# Tuning a minibinder against a glyceraldehyde 3-phosphate dehydrogenase domain

How can one small protein satisfy a greasy helix face, an exposed strand edge and a set of polar loops at once? Each calls for different chemistry, and any polar group buried along the way needs a partner to replace the water it loses.

That is the problem posed by a glyceraldehyde 3-phosphate dehydrogenase catalytic domain-containing protein from Lactobacillales. All structures here, and all verdicts on binding, are computed rather than measured.

The target sequence: MKTKKVIISAPTKDEETKVVVFGVNQEILSPSDKIISAASCTTNGLALMTKILVDEFGIQRGLMSGSRAYTATQNMQDAPGGRKSRAGAQNVNPVTTGAANALGKVIPEVKGIITGTTTRVPVITAGFVELFSVLDREVTVDQINEVMKAAANDSYGYTEDEIVSSDVVGVTHGSVFDATLTEVLDANGGQLVKTVAWYDNEYGFVSNLVRLTEYVSRLNK

The starting 63-residue minibinder: SNEEAKRRRERRVYRLLRRLLAERGLGPRRVRVRYAPPDLPVDSPDVPFDFVLHVKDPDDPDN

Co-folded model of the target and the binder:
Amino acid sequence: MKTKKVIISAPTKDEETKVVVFGVNQEILSPSDKIISAASCTTNGLALMTKILVDEFGIQRGLMSGSRAYTATQNMQDAPGGRKSRAGAQNVNPVTTGAANALGKVIPEVKGIITGTTTRVPVITAGFVELFSVLDREVTVDQINEVMKAAANDSYGYTEDEIVSSDVVGVTHGSVFDATLTEVLDANGGQLVKTVAWYDNEYGFVSNLVRLTEYVSRLNK
Amino acid sequence: SNEEAKRRRERRVYRLLRRLLAERGLGPRRVRVRYAPPDLPVDSPDVPFDFVLHVKDPDDPDN
Repeated sequence: MKTKKVIISAPTKDEETKVVVFGVNQEILSPSDKIISAASCTTNGLALMTKILVDEFGIQRGLMSGSRAYTATQNMQDAPGGRKSRAGAQNVNPVTTGAANALGKVIPEVKGIITGTTTRVPVITAGFVELFSVLDREVTVDQINEVMKAAANDSYGYTEDEIVSSDVVGVTHGSVFDATLTEVLDANGGQLVKTVAWYDNEYGFVSNLVRLTEYVSRLNK
Repeated sequence: SNEEAKRRRERRVYRLLRRLLAERGLGPRRVRVRYAPPDLPVDSPDVPFDFVLHVKDPDDPDN
């Protein structure tokens, strides 16, 4: 029994390995691709919402702010050093993330125009990403929410309920769009748009990884 | 210890991954899940899982 393809459940450092978020860009895969990266949980949380904004409206630029569970890489107690040395369960801790750069590998149209950070917060799992963007077209909140609702599927949830992070625990979508948090600021002849998606960094990521794996298992030509 | 807690979390996530794969007919003969080798060039402090999935197709050889 031979291995046909290998899926890595993490981003890779090289430039040759294709980075795939199921529901966004799996169609770039061909039978000749042997090694595939499934990106990170944060990139999976951000990518569906971003793809829909690109496809429906176009994005000129954006700034992402994530808030998510602390990880095993953080200390149990404070230690000397920078922010990464502080106790994970006791701090709100802004950190750098590779998720915005990885997003450009998944959605080439946004390469170089979206950046951002995440903040580690004292929750065990789950979080959300907020994307603040300038779009190519004028929009309303209703227009944004309607396209997000229409795009909902197994990989991409949609909610009009006022949820918090504990409501996302165990959710199997790669991300869940929160229509209650969509904002459009009209000022000085332009717009600034806020869109928000929630994710469970374990269940949601693993569920979407399994969807990608099933897709890859059927790539025969 | 912290190492034991990390290993228990990894085993719990491994079991979740196996369960979800099995629900889609992707048992161990179709998909083998391995821990990533420690020198695999992965890039992210936010990676919660260090798995490599070997996708096999013993019942459907390359149509």

Each round mutates the best binder so far, the incumbent, and is compared with it.

## Leu21 to Tyr, Val42 to Thr and Phe51 to Trp

Binder Leu21 rests against target Val210 and Thr213, Val42 against Ala10, and Phe51 pairs its backbone with Ser9. What happens when they become Tyr, Thr and Trp?

The variant comes out far behind in the prediction. Tyr21 adds a hydrogen bond to Thr213, but the binder shifts, Thr42 leaves Ala10 and Trp51 loses the pairing. No single mutation can be blamed.

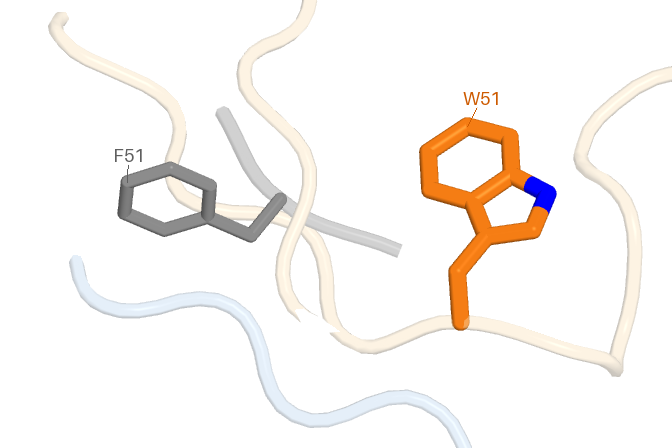
Phe51 to Trp, with the old binder overlaid on the new pose; old side chains are gray, new ones orange and target residues, where drawn, blue. Only one of the repeated predictions is pictured each time, with dashes for its possible hydrogen bonds; a bond that most other predictions lack is treated as absent in the text.

## Val31 to Gln

Can glutamine replace Val31, which reaches from the binder's first strand to target Thr213?

The mutation is predicted to destabilize the complex greatly. The binder cannot be placed reliably, so its new contacts are unknown. A longer, polar side chain may fit poorly here.

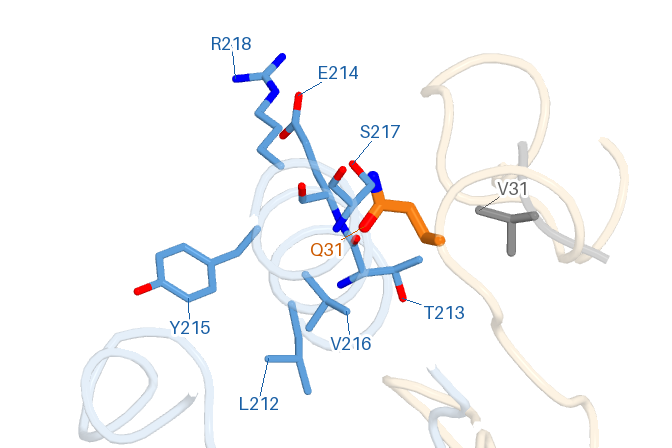
Val31 to Gln, overlaid on the earlier pose beside target Leu212 through Arg218.

## Phe51 to Ser

Phe51, on the binder's second strand, holds target Ser9 through its backbone. What if it shrinks to serine?

Predicted binding is essentially unchanged, and the incumbent stays. Ser51 keeps the backbone bonds and adds a side-chain hydrogen bond to Ser9, suggesting that the ring is dispensable.

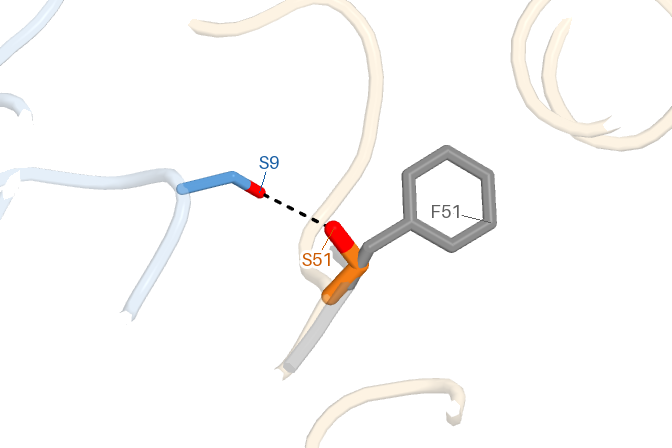
Phe51 to Ser beside target Ser9.

## Leu17 to Ala

How does alanine fare in place of Leu17, which projects from the binder's helix onto target Val206 and Leu209?

It draws level in the prediction and is not kept. Ala17 only grazes target Val206 and Val210, so leucine's packing appears to be nonessential.

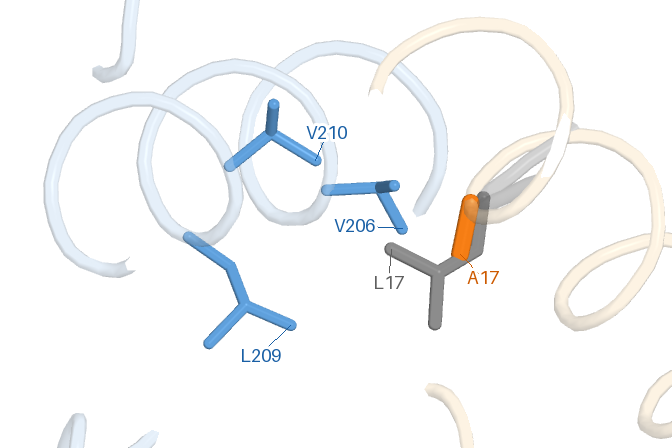
Leu17 to Ala with target Val206, Leu209 and Val210.

## Leu17 to Phe

What if the same leucine, still against target Val206 and Leu209, becomes phenylalanine?

This variant comes out behind in the prediction. The ring also reaches target Val210 and Thr213, but the binder moves and its Leu26 loses Thr213. The extra bulk probably displaces neighboring contacts.

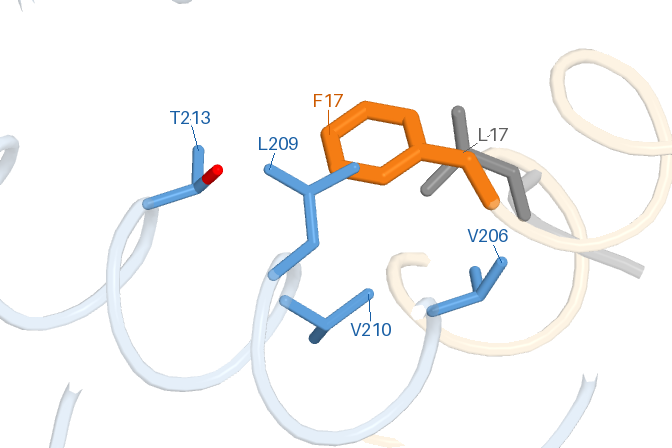
Leu17 to Phe with target Val206, Leu209, Val210 and Thr213.

## Leu20 to Lys, Asp46 to Arg and Phe51 to Thr

Binder Leu20 covers target Val206, Ser207 and Val210, Asp46 bonds with Arg68 and Thr97, and Phe51 pairs with Ser9. How do Lys, Arg and Thr compare?

Together they are predicted to destabilize the complex. Lys20 loses Val206, Arg46 loses the Arg68 salt bridge, and Thr51 pairs with target Lys5 and Ile7 instead. Repulsion from Arg68 could contribute to this slippage, though no mutation is isolated.

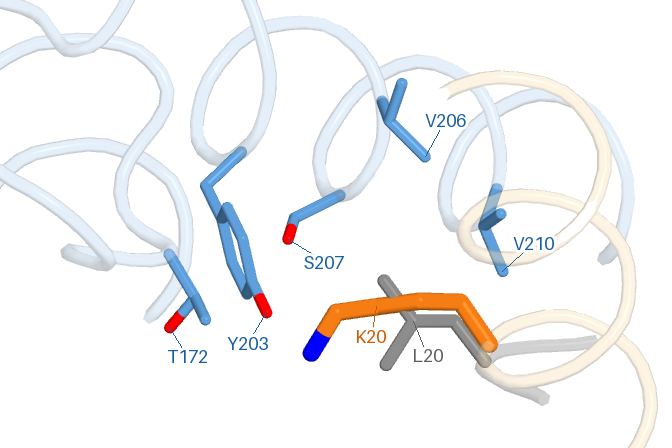
Leu20 to Lys with target Tyr203, Val206, Ser207 and Val210.

## Val31 to Ser

What does serine do in place of binder Val31, against target Thr213?

It falls far behind in the prediction. Ser31 makes no lasting contact with the target. Since a longer and a smaller polar residue both fare badly, valine's compact hydrophobic shape probably matters, either for packing or for the binder's own fold.

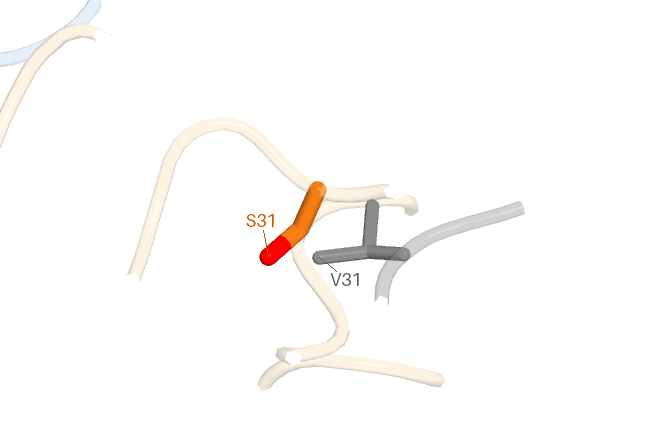
Val31 to Ser, with the old binder overlaid on the new pose.

## Asp50 to Ala

Asp50, on the binder's second strand, only brushes target Ser9. What follows if it becomes alanine?

The mutation is predicted to stabilize the complex and joins the incumbent. Ala50 lightly touches target Ser9 and Ala10, while binder Arg9 gains a hydrogen bond to the backbone of target Ile124. Removing an unpartnered charge may help, but the local contacts explain little.

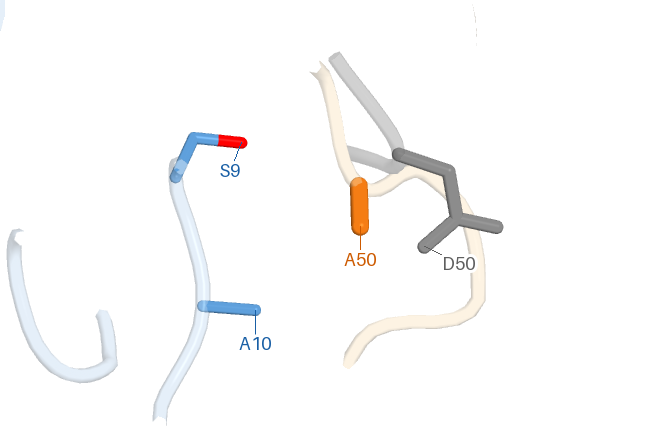
Asp50 to Ala beside target Ser9 and Ala10.

## Phe49 to His

In this incumbent, loop residue Phe49 skims target Glu202. Does histidine make a difference?

The prediction is about even, so phenylalanine stays. His49 just reaches target Ser9, and binder Arg9 loses its bond to Ile124. Neither ring seems to contribute much.

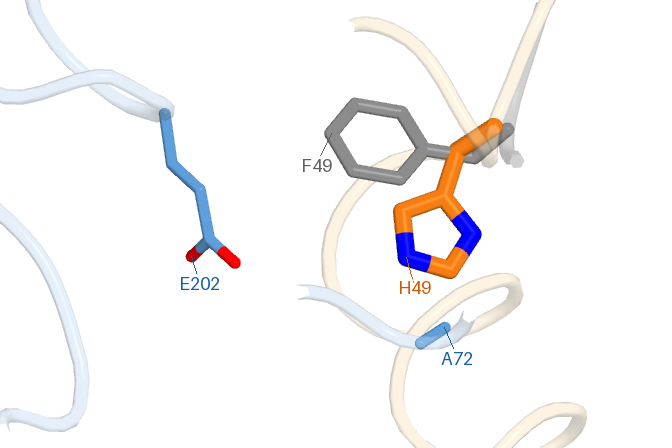
Phe49 to His with target Ala72 and Glu202.

## Ser1 to Asn

What about asparagine at the binder's tip, where Ser1 grazes target Met76?

Predicted binding holds steady, and serine remains. Asn1 is just as loosely engaged with Met76, as might be expected of a chain end.

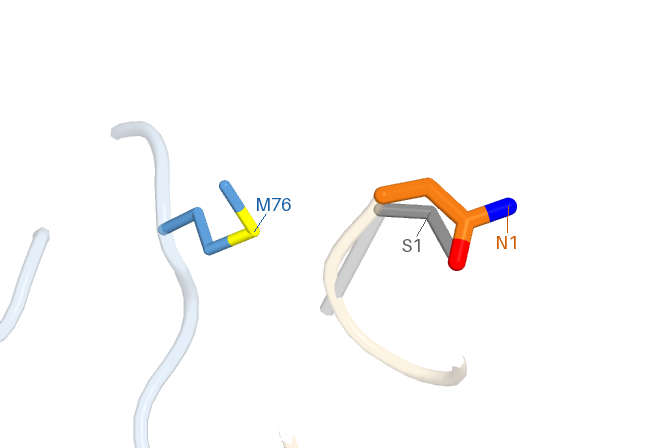
Ser1 to Asn near target Met76.

## Arg30 to Lys

Binder loop residue Arg30 makes glancing contact with target Ser217. How does lysine compare?

The two roughly tie in the prediction, leaving the incumbent in place. Lys30 keeps the charge but has no consistent partner, suggesting a peripheral position.

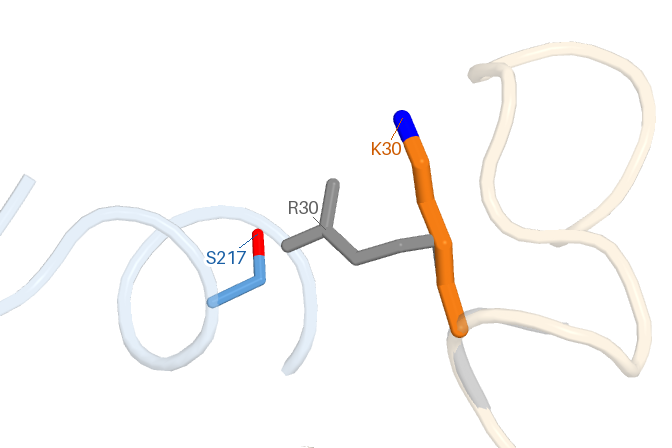
Arg30 to Lys near target Ser217.

## Leu40 to Tyr, Leu53 to Tyr and Val55 to Lys

Binder Leu40 rests on target Ile8. Leu53 and Val55 pair with the target's strand while reaching its helix, at Leu209 and Thr213 and at Ser217 respectively. What do two tyrosines and a lysine do here?

They come out behind in the prediction. Tyr40 adds contact with target Thr12, but the binder shifts and both strand positions lose their pairing. Bulk or charge may suit this seam poorly, though the effects cannot be separated.

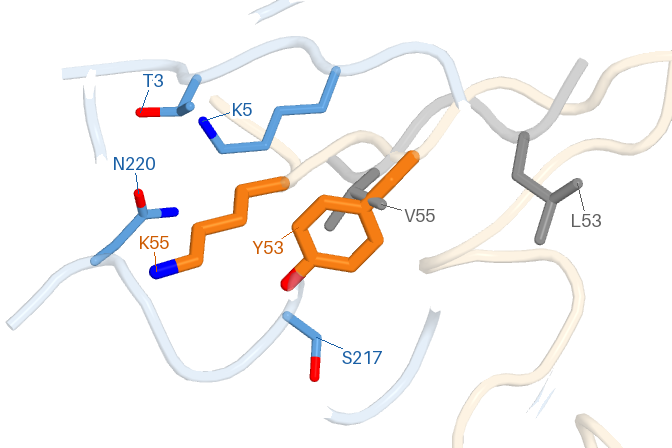
Val55 to Lys and Leu53 to Tyr, with the old binder overlaid on the new pose, near target Thr3, Lys5, Ser217 and Asn220.

## Phe49 to Tyr

Binder Phe49 scarcely reaches target Glu202. What changes with tyrosine's added hydroxyl?

Predicted binding hardly moves, and the mutation is set aside. Tyr49 does hydrogen-bond to Glu202, but that bond may merely replace one with water.

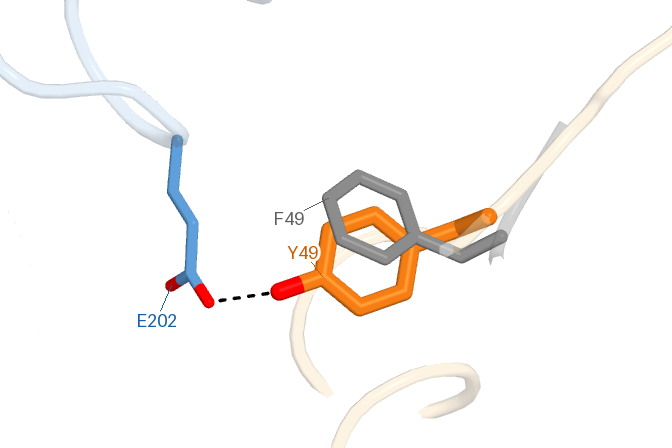
Phe49 to Tyr beside target Glu202.

## Arg9 to Phe, Leu20 to Tyr and Leu40 to Phe

Binder Arg9 forms a salt bridge with target Glu202 and bonds to the backbones of Tyr70 and Ile124. Leu20 lies on the target helix and Leu40 on Ile8. How do Phe, Tyr and Phe fare?

The trio is predicted to destabilize the complex. Phe9 touches Glu202 without those polar bonds, Tyr20 trades target Val206 for Thr172, and Phe40 keeps Ile8. Lost bonds and altered helix packing are both plausible causes.

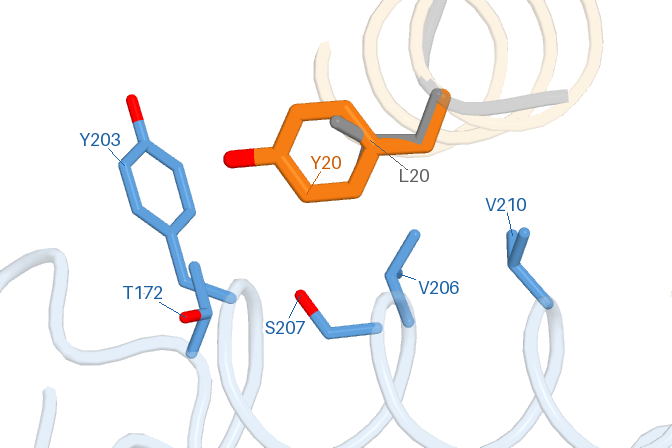
Leu20 to Tyr with target Thr172, Tyr203, Val206, Ser207 and Val210.

## Pro45 to Asp

Pro45, in the binder's long loop, sits loosely by target Thr73, Lys84 and Arg120. What happens with aspartate?

It comes out ahead in the prediction and is carried forward. Asp45 forms salt bridges with Lys84 and Arg120 and a hydrogen bond with Thr73, while its backbone bonds to target Thr71 and Arg120. The likely benefit is complementary charge, perhaps helped by a backbone NH that proline lacks.

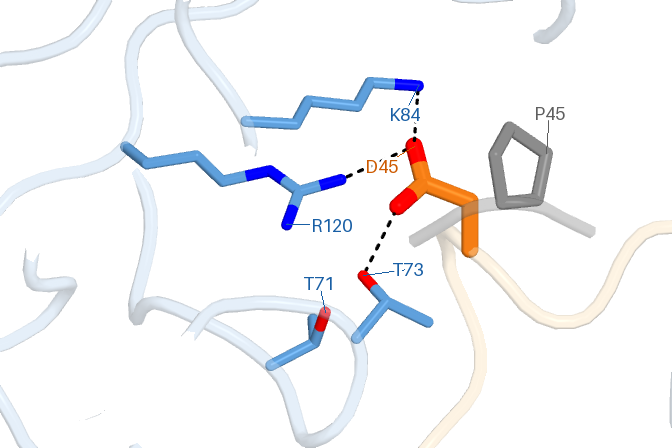
Pro45 to Asp among target Thr71, Thr73, Lys84 and Arg120.

## Arg12 to Met, Leu40 to Ile and Phe51 to Ser

Binder Arg12 makes a salt bridge to target Glu202, Leu40 touches Ile8, and Phe51 pairs with Ser9. What comes of Met, Ile and Ser together?

The prediction puts them behind. Met12 loses the bridge, Ile40 extends its packing to target Thr12 and Ile35, and Ser51 stays paired. Ser51 alone is neutral in an earlier background, so the missing bridge is a reasonable suspect, although Ile40 cannot be cleared.

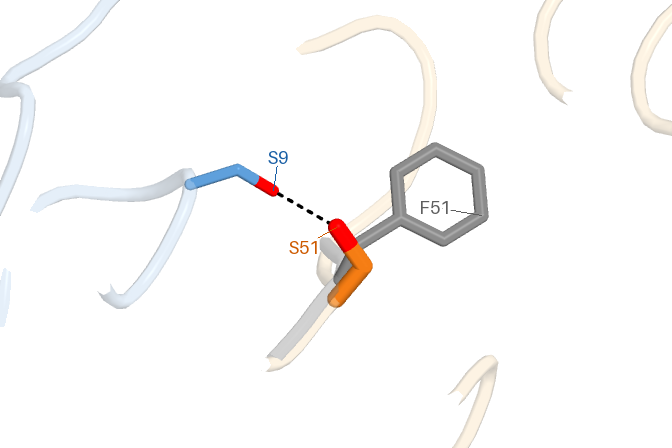
Phe51 to Ser with target Ser9.

## Arg9 to Gln, Arg11 to Glu and Phe49 to Ala

Binder Arg9 bridges to target Glu202, Arg11 has no regular target partner, and Phe49 now touches target Ala72 while its backbone bonds to Ser9. How do Gln, Glu and Ala compare?

The combination is predicted to stabilize the complex and becomes the incumbent. Gln9 hydrogen-bonds to Glu202, Glu11 stays off the interface, and Ala49 keeps the backbone bond. Less repulsion within the arginine-rich helix might help, but the credit belongs to the set.

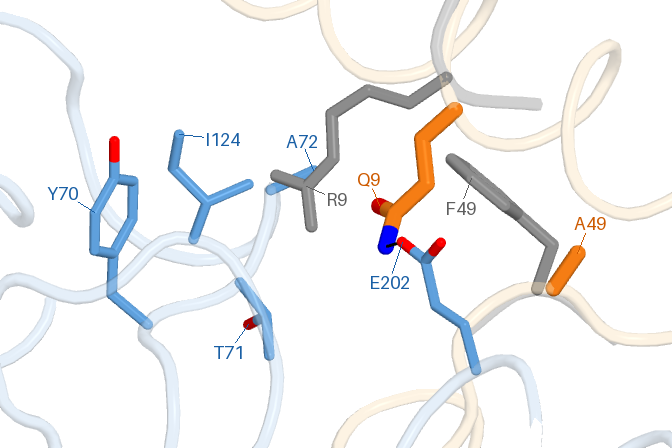
Arg9 to Gln and Phe49 to Ala with target Tyr70, Thr71, Ala72, Ile124 and Glu202.

## Phe51 to Ile

What does isoleucine do in place of binder Phe51, still paired with target Ser9?

Predicted binding is much the same, so phenylalanine stays. Ile51 preserves the backbone bonds, again suggesting that the pairing matters more than the ring.

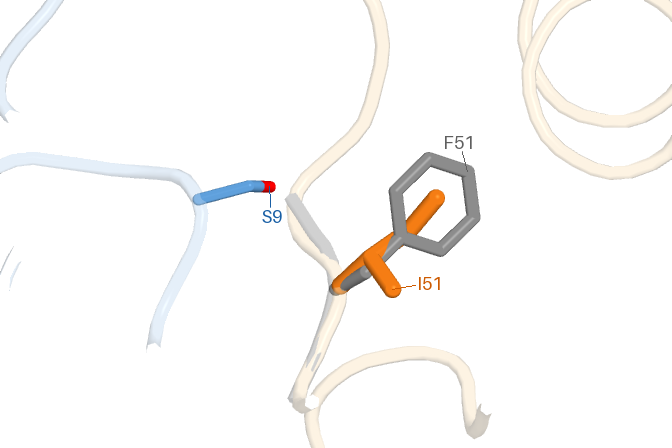
Phe51 to Ile beside target Ser9.

## What this target wants from a binder

The best design combines Arg9 to Gln, Arg11 to Glu, Pro45 to Asp, Phe49 to Ala and Asp50 to Ala. It comes out far ahead of the start in the prediction, with a confidently modelled interface.

Its sequence: SNEEAKRRQEERVYRLLRRLLAERGLGPRRVRVRYAPPDLPVDSDDVPAAFVLHVKDPDDPDN

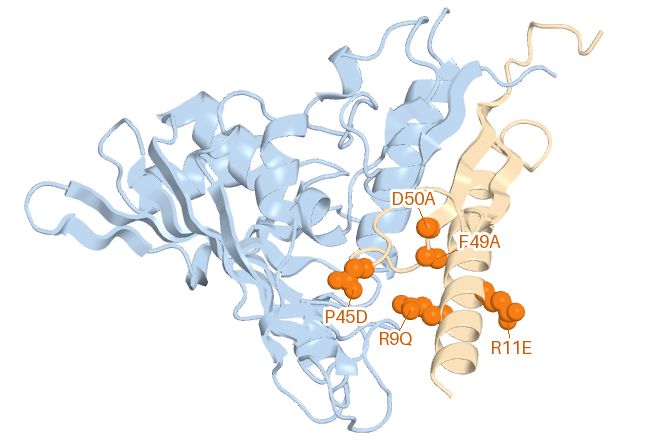
The final complex, with the target pale blue, the binder pale orange and side chains that differ from the start as orange spheres.

Along the target helix from Val206 to Thr213, the predictions favor aliphatic side chains, supplied by binder Leu20, Leu21 and especially Val31, where both polar replacements fall far behind. Binder position 17 accepts leucine or alanine but fares worse with phenylalanine.

At the target's strand edge, they favor intact backbone pairing through binder positions 51, 53 and 55. Position 51 accepts Phe, Ser or Ile, while Leu53 and Val55 also provide hydrophobic packing.

In the polar region, they favor acidic binder residues facing basic target ones: Asp45 by Lys84 and Arg120, and Asp46 by Arg68. Target Glu202 appears best served by a hydrogen-bond donor at binder position 9 and a positive charge at 12. Alanine is preferred to aspartate at 50, while 49 is permissive.

The predictions argue against crowding the helix face with rings, disrupting the strand pairing or stripping charged target residues of their partners. The evidence is most direct at binder positions 17, 31, 45, 49, 50 and 51, which single mutations isolate; the other preferences are inferred from combinations.